Scientist: The starting design is a nanobody against the bacillithiol system redox-active protein YtxJ from a Planctomycetota bacterium.

Target: MPRSRAAAKLRGMTTRRITTKHEYEASFQAPLFLLFKHSPTCPISARAFREYEIFAAAHADVPTAWVHVIDERPLARDASARTGVEHQSPQALLLAHGKAVWNASHDAISRTSLAAACGAQRS

Nanobody: QVQLVESGGGLVQAGGSLRLSCAASGSIDNFFAVGWYRQAPGKQRELVAAIYIFGQTAYADSVKGRFTLSRDNAKNTVYLQMNSLKPEDTAVYYCNVVLSRSYWGQGTQVTVSS

A model of the two together, with the target as the first chain:
Amino acid sequence: MPRSRAAAKLRGMTTRRITTKHEYEASFQAPLFLLFKHSPTCPISARAFREYEIFAAAHADVPTAWVHVIDERPLARDASARTGVEHQSPQALLLAHGKAVWNASHDAISRTSLAAACGAQRS
Amino acid sequence: QVQLVESGGGLVQAGGSLRLSCAASGSIDNFFAVGWYRQAPGKQRELVAAIYIFGQTAYADSVKGRFTLSRDNAKNTVYLQMNSLKPEDTAVYYCNVVLSRSYWGQGTQVTVSS
Repeated sequence: MPRSRAAAKLRGMTTRRITTKHEYEASFQAPLFLLFKHSPTCPISARAFREYEIFAAAHADVPTAWVHVIDERPLARDASARTGVEHQSPQALLLAHGKAVWNASHDAISRTSLAAACGAQRS
Repeated sequence: QVQLVESGGGLVQAGGSLRLSCAASGSIDNFFAVGWYRQAPGKQRELVAAIYIFGQTAYADSVKGRFTLSRDNAKNTVYLQMNSLKPEDTAVYYCNVVLSRSYWGQGTQVTVSS
């Protein structure tokens, strides 16, 4: 059963997992959207995801969601095909009108680098 | 499974205002995105404004500062307040709600005369 925003916040959730192509396509329609590629069972991805979650909690004005690179592999791979950015996991893609204007992978993903990238697009 | 009904469109002079409403037949509390798109004759449908699940908002550059998206959770209704309307805003406006699937309204015509 889908959960409300209030229930999601009570459970410590600050980000949304994309599980359908409809959610995925909606992320590409935005003037600015942060798309995160995540593999929850990978320690490197888990570390980067923690940084992403801290960023998302501090920056409620940036639309964001993440795809599971194994369970939603077609979407994760389509993001690479559509943007021309080579697939990596973990990977953050900053989309402006559906085009990747910044990306980072692995240890380059941090609350600081995410904040800098989003700030540069809004200045 | 969710039906969306738009209202509030019409003819208005440039500089005027309209408020569009979109009533949902059921709860949309677990939305991924809710908002409005528009399509002018001969053009592709474009995003006008959206709210994402944790309250993030997005507006097309062409409407920023003039249009305001809001929700009334008790009524399962999404509003688009359109101020300082221009002839370029003439289009059919569609309500869109993305849950697990994407739902669309029938569209409401907005015509802005010069």

Numbering sequentially along each chain, how does it sit?

Colleague: All structures and binding outcomes here are computed, not measured. In CDR1, Phe32 nestles among the target's Arg16, Ile18, Glu23, Ala26, Phe33 and Ala65. In CDR2, Tyr52 meets the target's Ala30, Phe33 and Pro63, while Phe54 lies along its Met13 to Thr15. CDR3 covers the target's Thr20, His22 and Glu23.

Scientist: Would Ala33Met + Val34Ile, in CDR1, tighten or loosen the grip?

Colleague: Tighten it, by prediction, so both stay. The longer Met33 brushes the target's Ala26, and framework Leu47 reaches its Gln29. Position 34 makes no stable contact either way.

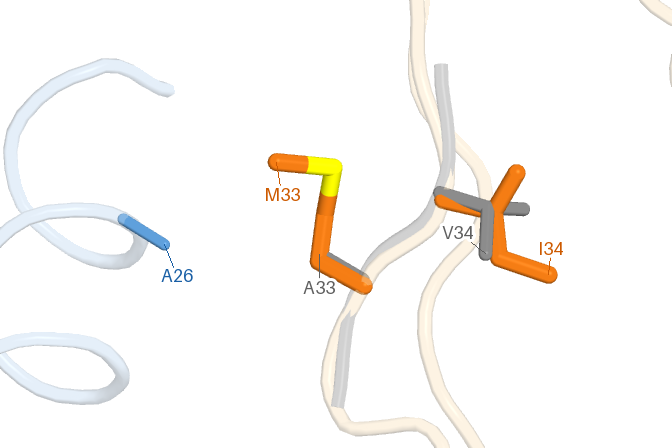
Ala33Met + Val34Ile near target Ala26, with old side chains gray, new ones orange and target residues blue. Dashes in these pictures mark polar contacts in a single prediction; the text goes by what most predictions agree on, which may be fewer bonds.

Scientist: Claim: Ile34Val + Arg101Gly binds about as well as the best design so far. True or false?

Colleague: True, as modelled, and neither is adopted. Leu47 loses its contact, but CDR3 position 101 grazes the target's His22 either way, suggesting the arginine side chain contributes little.

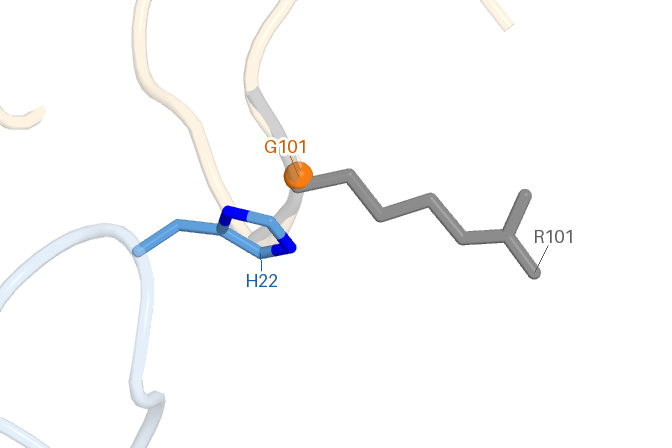
Arg101Gly beside target His22.

Scientist: Would Phe54Trp + Arg101Tyr mature affinity?

Colleague: No, predicted affinity falls sharply, and no reliable pose emerges. Phe54 lay along the target's Met13 to Arg16. A larger ring may not fit there, though Tyr101 could also be responsible.

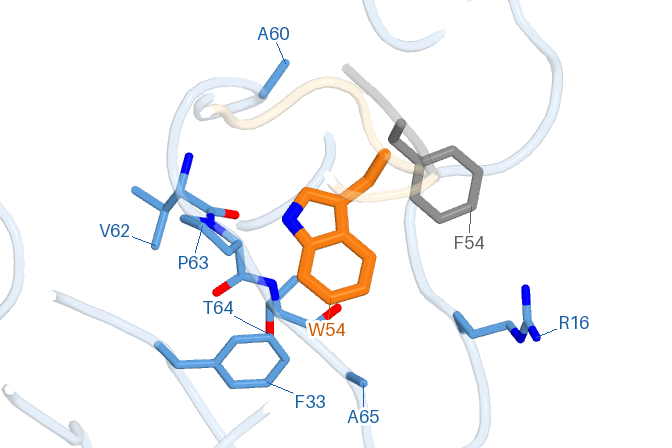
Phe54Trp laid onto the earlier pose, with target Arg16, Phe33 and Val62 to Ala65.

Scientist: Could Tyr52Gln + Ile53Tyr weaken the interaction?

Colleague: Yes, greatly, in the prediction. The nanobody docks differently: Gln52 leaves the target's Phe33 and Pro63 for Met13 and backbone hydrogen bonds to Ala60 and Val62. Binder position 53 moves from Arg16 to Ala26. Losing an aromatic anchor may explain this.

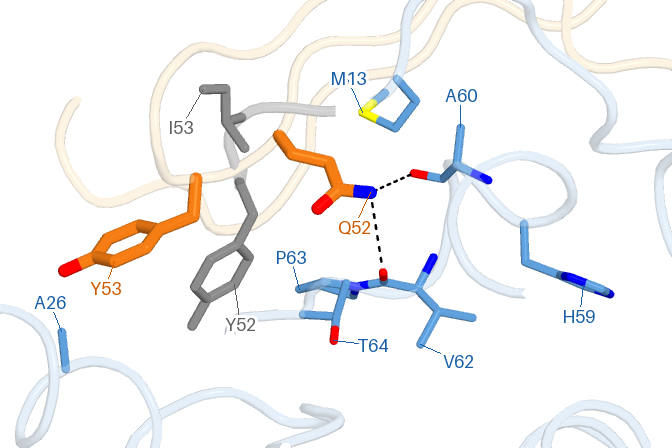
Tyr52Gln + Ile53Tyr with target Met13, Ala26, Ala60, Val62 and Pro63.

Scientist: Does Ile53Gly alone tighten or loosen the hold?

Colleague: It is predicted to tighten it, and is kept. Ile53 leaned on the target's Arg16, whereas the Gly53 backbone hydrogen-bonds to its Arg5. The binder's Asn30 also gains a backbone hydrogen bond to Arg16. Removing bulk may let the loops settle.

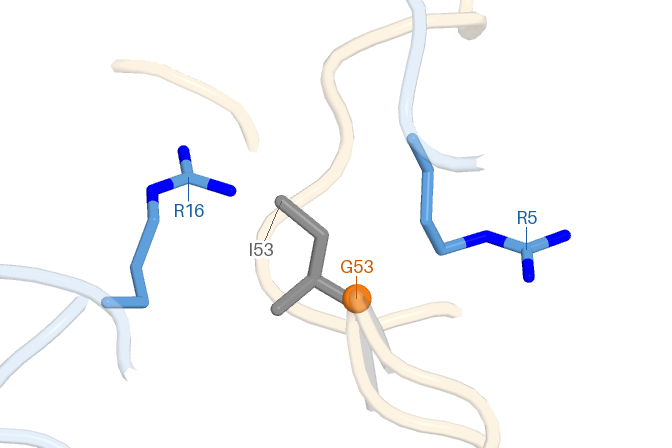
Ile53Gly with target Arg5 and Arg16.

Scientist: Is binding about equal with Phe31Gln + Tyr52Trp + Gly55Gln?

Colleague: No, it is predicted to be far worse, with no dependable pose. Phe31 touched the target's Arg5 and Arg16, Tyr52 met its Phe33 and Pro63, and Gly55 skimmed its Arg5 and Ala60. Crowding is plausible, but no single mutation can be blamed.

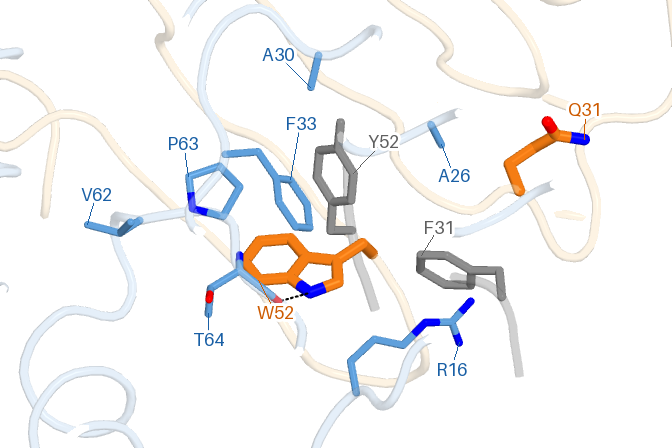
Tyr52Trp and Phe31Gln with target Arg16, Phe33 and Pro63.

Scientist: Is Phe54Gln + Thr57Ile affinity-maturing?

Colleague: Yes, by prediction, and both carry forward. Gln54 keeps only the target's Thr14 from the ring's broad footprint, and Ile57 loses threonine's faint contacts with Asp61 and Pro63. The binder's Val98 gains the target's Ala26, but the contacts don't readily explain the improvement.

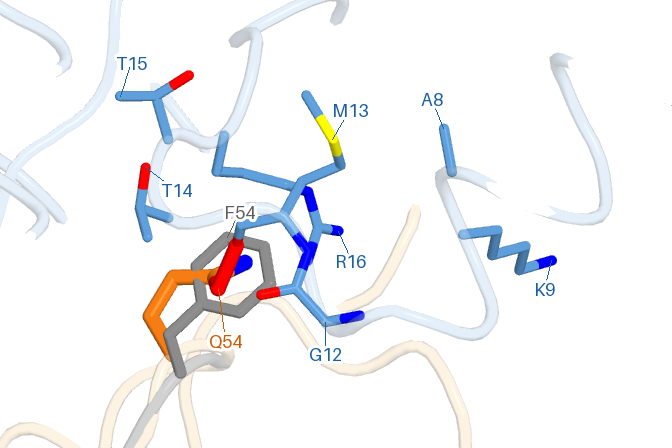
Phe54Gln with target Ala8 and Met13 to Arg16.

Scientist: Could Tyr52Thr + Ser100Tyr weaken binding?

Colleague: Yes, a large loss is predicted, with a different pose. Thr52 trades the target's Phe33 and Pro63 for Met13. Position 100 gives up its backbone hydrogen bond to the target's Thr20 and lands on Ala26. Two footholds go together.

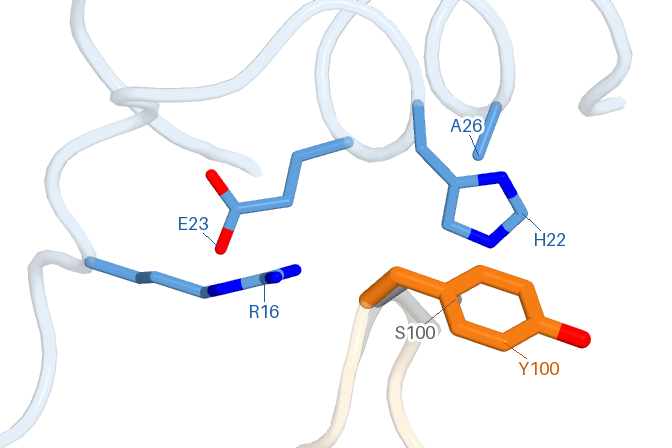
Ser100Tyr, with the old binder laid onto the new pose, near target His22, Glu23 and Ala26.

Scientist: Tighter or looser with Tyr52Ile + Arg101Tyr?

Colleague: Far looser, as computed. Yet Ile52 still meets the target's Phe33 and Pro63, Tyr101 rests more fully on its His22, and Met33 presses against its Ala26. These contacts don't explain the loss, although isoleucine may fill a flat ring's place poorly.

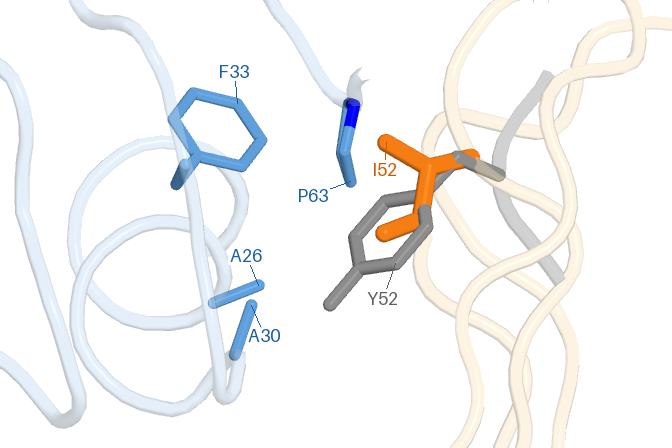
Tyr52Ile with target Ala26, Ala30, Phe33 and Pro63.

Scientist: True or false: Gln54Phe + Ser100Asn + Ser102Glu leaves binding about equal?

Colleague: False; predicted binding is far worse. Phe54 spreads over the target's Arg5, Ala8 and Thr14 to Arg16, but Asn100 loses the hydrogen bond to its Thr20, and Val98 leaves its Ala26. Glu102 meets the target's His22 as serine did. The wider footprint may not offset a disturbed CDR3.

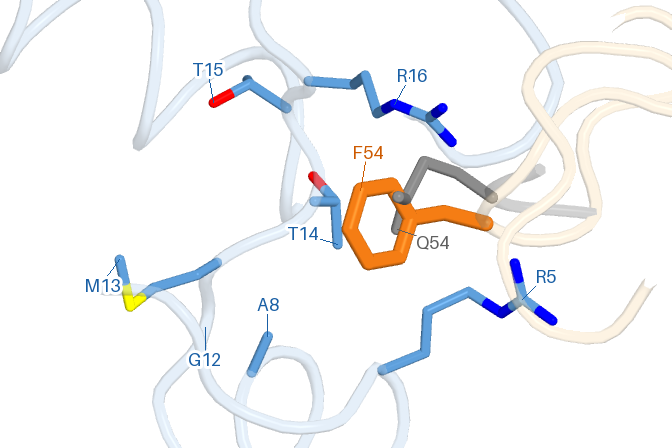
Gln54Phe with target Arg5, Ala8 and Thr14 to Arg16.

Scientist: Would Gln54Gly + Ile57Phe + Tyr59Arg mature affinity?

Colleague: Yes, in the model, and all three join the best design so far. Phe57 lies against the target's Ala60 and Asp61, with a backbone-to-backbone hydrogen bond to Ala60. Gly54 only skims the target, perhaps making room for Gln56 to hydrogen-bond to the target's Thr14 backbone. Position 59 grazes the target's Pro31 either way. The credit cannot be divided.

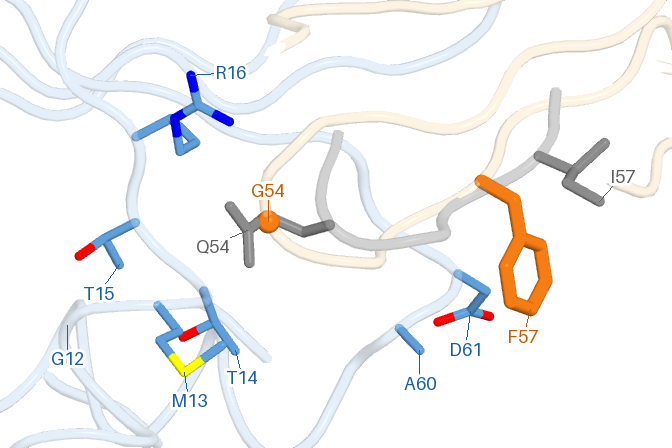
Gln54Gly and Ile57Phe with target Thr14, Ala60 and Asp61.

Scientist: Could Gly54Ser weaken the interaction?

Colleague: Unlikely; predicted binding stays similar, and glycine remains. Ser54 adds a backbone hydrogen bond to the target's Thr14 and touches its Thr15, while Phe32 loses its contact with target Ala26. A small side chain seems tolerated.

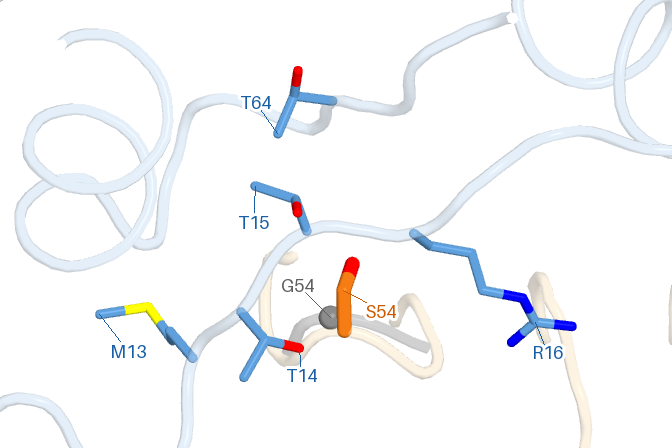
Gly54Ser with target Met13 to Arg16.

Scientist: Would Gly53Ile + Gly54Phe + Phe57Ile tighten or loosen the grip?

Colleague: Loosen it greatly, by prediction. Ile53 and Phe54 regain their contacts along the target's Met13 to Arg16, but position 57 loses its hold on Ala60, and Gln56 its hydrogen bond to Thr14. Bulk may keep CDR2 from seating, though losing Phe57 could matter too.

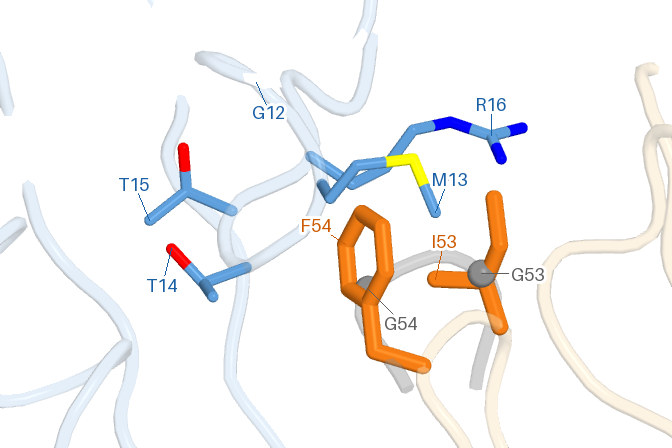
Gly54Phe and Gly53Ile with target Gly12 to Arg16.

Scientist: Claim: Asn30Asp, in CDR1, binds about equally. True?

Colleague: True, as predicted, so Asn30 stays. Aspartate keeps the backbone hydrogen bond to the target's Arg16 and adds a salt bridge. The cost of shedding water from both charges may cancel the attraction.

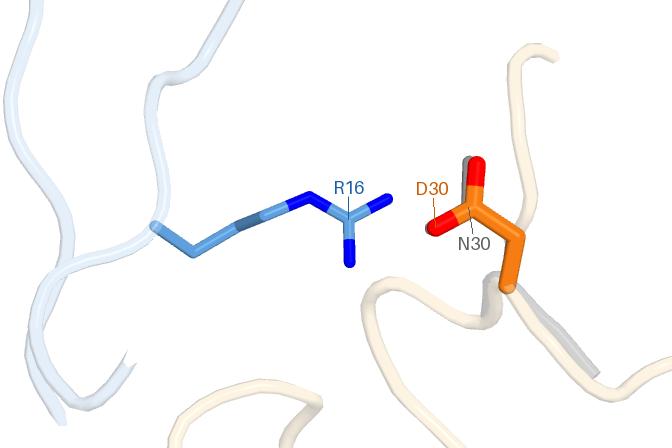
Asn30Asp with target Arg16.

Scientist: Is Gln56Asn + Ala58Met affinity-maturing?

Colleague: No, it erodes predicted affinity. The shorter Asn56 hydrogen-bonds to the backbone of target Ala56, His59 and Val62, giving up Thr14 and the packing around Pro63. Met58 presses on the target's Pro31 and Pro63, which alanine only brushed. Glutamine's reach may matter, or methionine may crowd.

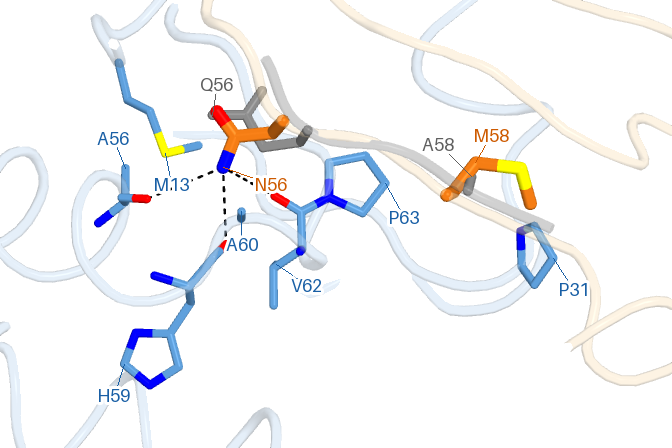
Gln56Asn + Ala58Met with target Pro31, Ala56, His59, Val62 and Pro63.

Scientist: Could Phe32Val + Gly53Gln + Arg101Leu weaken binding?

Colleague: Yes, severely, in the prediction. Val32 keeps the target's Arg16 and Glu23 but loses Ile18, Ala26 and Ala65, probably leaving a hollow underfilled. Gln53 hydrogen-bonds to the target's Arg16 and Thr64, and Leu101 stays on its His22. The pose shifts, pulling Tyr52 off the target's Phe33.

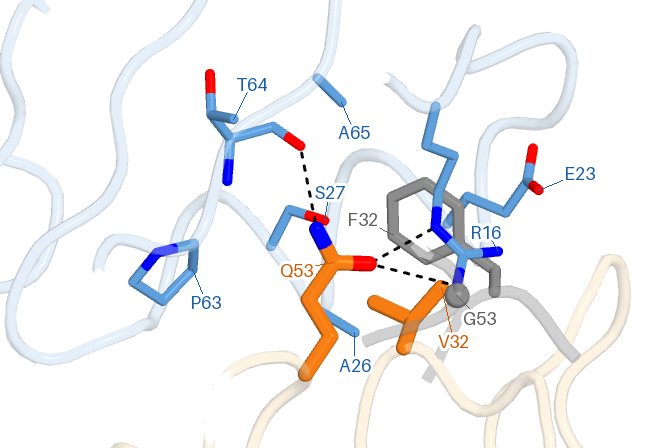
Phe32Val and Gly53Gln with target Arg16, Glu23, Ala26, Thr64 and Ala65.

Scientist: Which design is best overall?

Colleague: The one from round eleven, with a confidently modelled interface and far better predicted binding than the start. Altogether it carries Ala33Met + Val34Ile + Ile53Gly + Phe54Gly + Thr57Phe + Tyr59Arg.

Its sequence: QVQLVESGGGLVQAGGSLRLSCAASGSIDNFFMIGWYRQAPGKQRELVAAIYGGGQFARADSVKGRFTLSRDNAKNTVYLQMNSLKPEDTAVYYCNVVLSRSYWGQGTQVTVSS

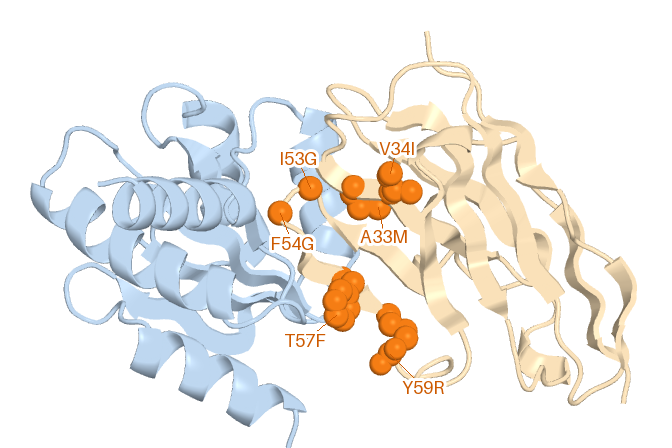
The final complex, target pale blue and binder pale orange, with side chains that differ from the start as orange spheres.

Scientist: What does this target want from a binder?

Colleague: The predictions favor two aromatic anchors: Phe32 by the target's Ile18, Ala26 and Ala65, and Tyr52 against its Phe33 and Pro63. Every variant replacing either fares far worse, although each carries other mutations too.

In CDR2, they favor glycine at 53, glycine or serine at 54, a long polar Gln56 reaching the target's Thr14, and an aromatic Phe57 on its Ala60 and Asp61. Backbone hydrogen bonds complete the interface, from binder positions 30 and 31 to the target's Arg16 and from Ser100 to its Thr20.

They argue against bulk at 53 and 54 and, less certainly, against enlarging Ser100 or placing tyrosine at 101. An extra salt bridge or a wider footprint does not by itself improve predicted binding.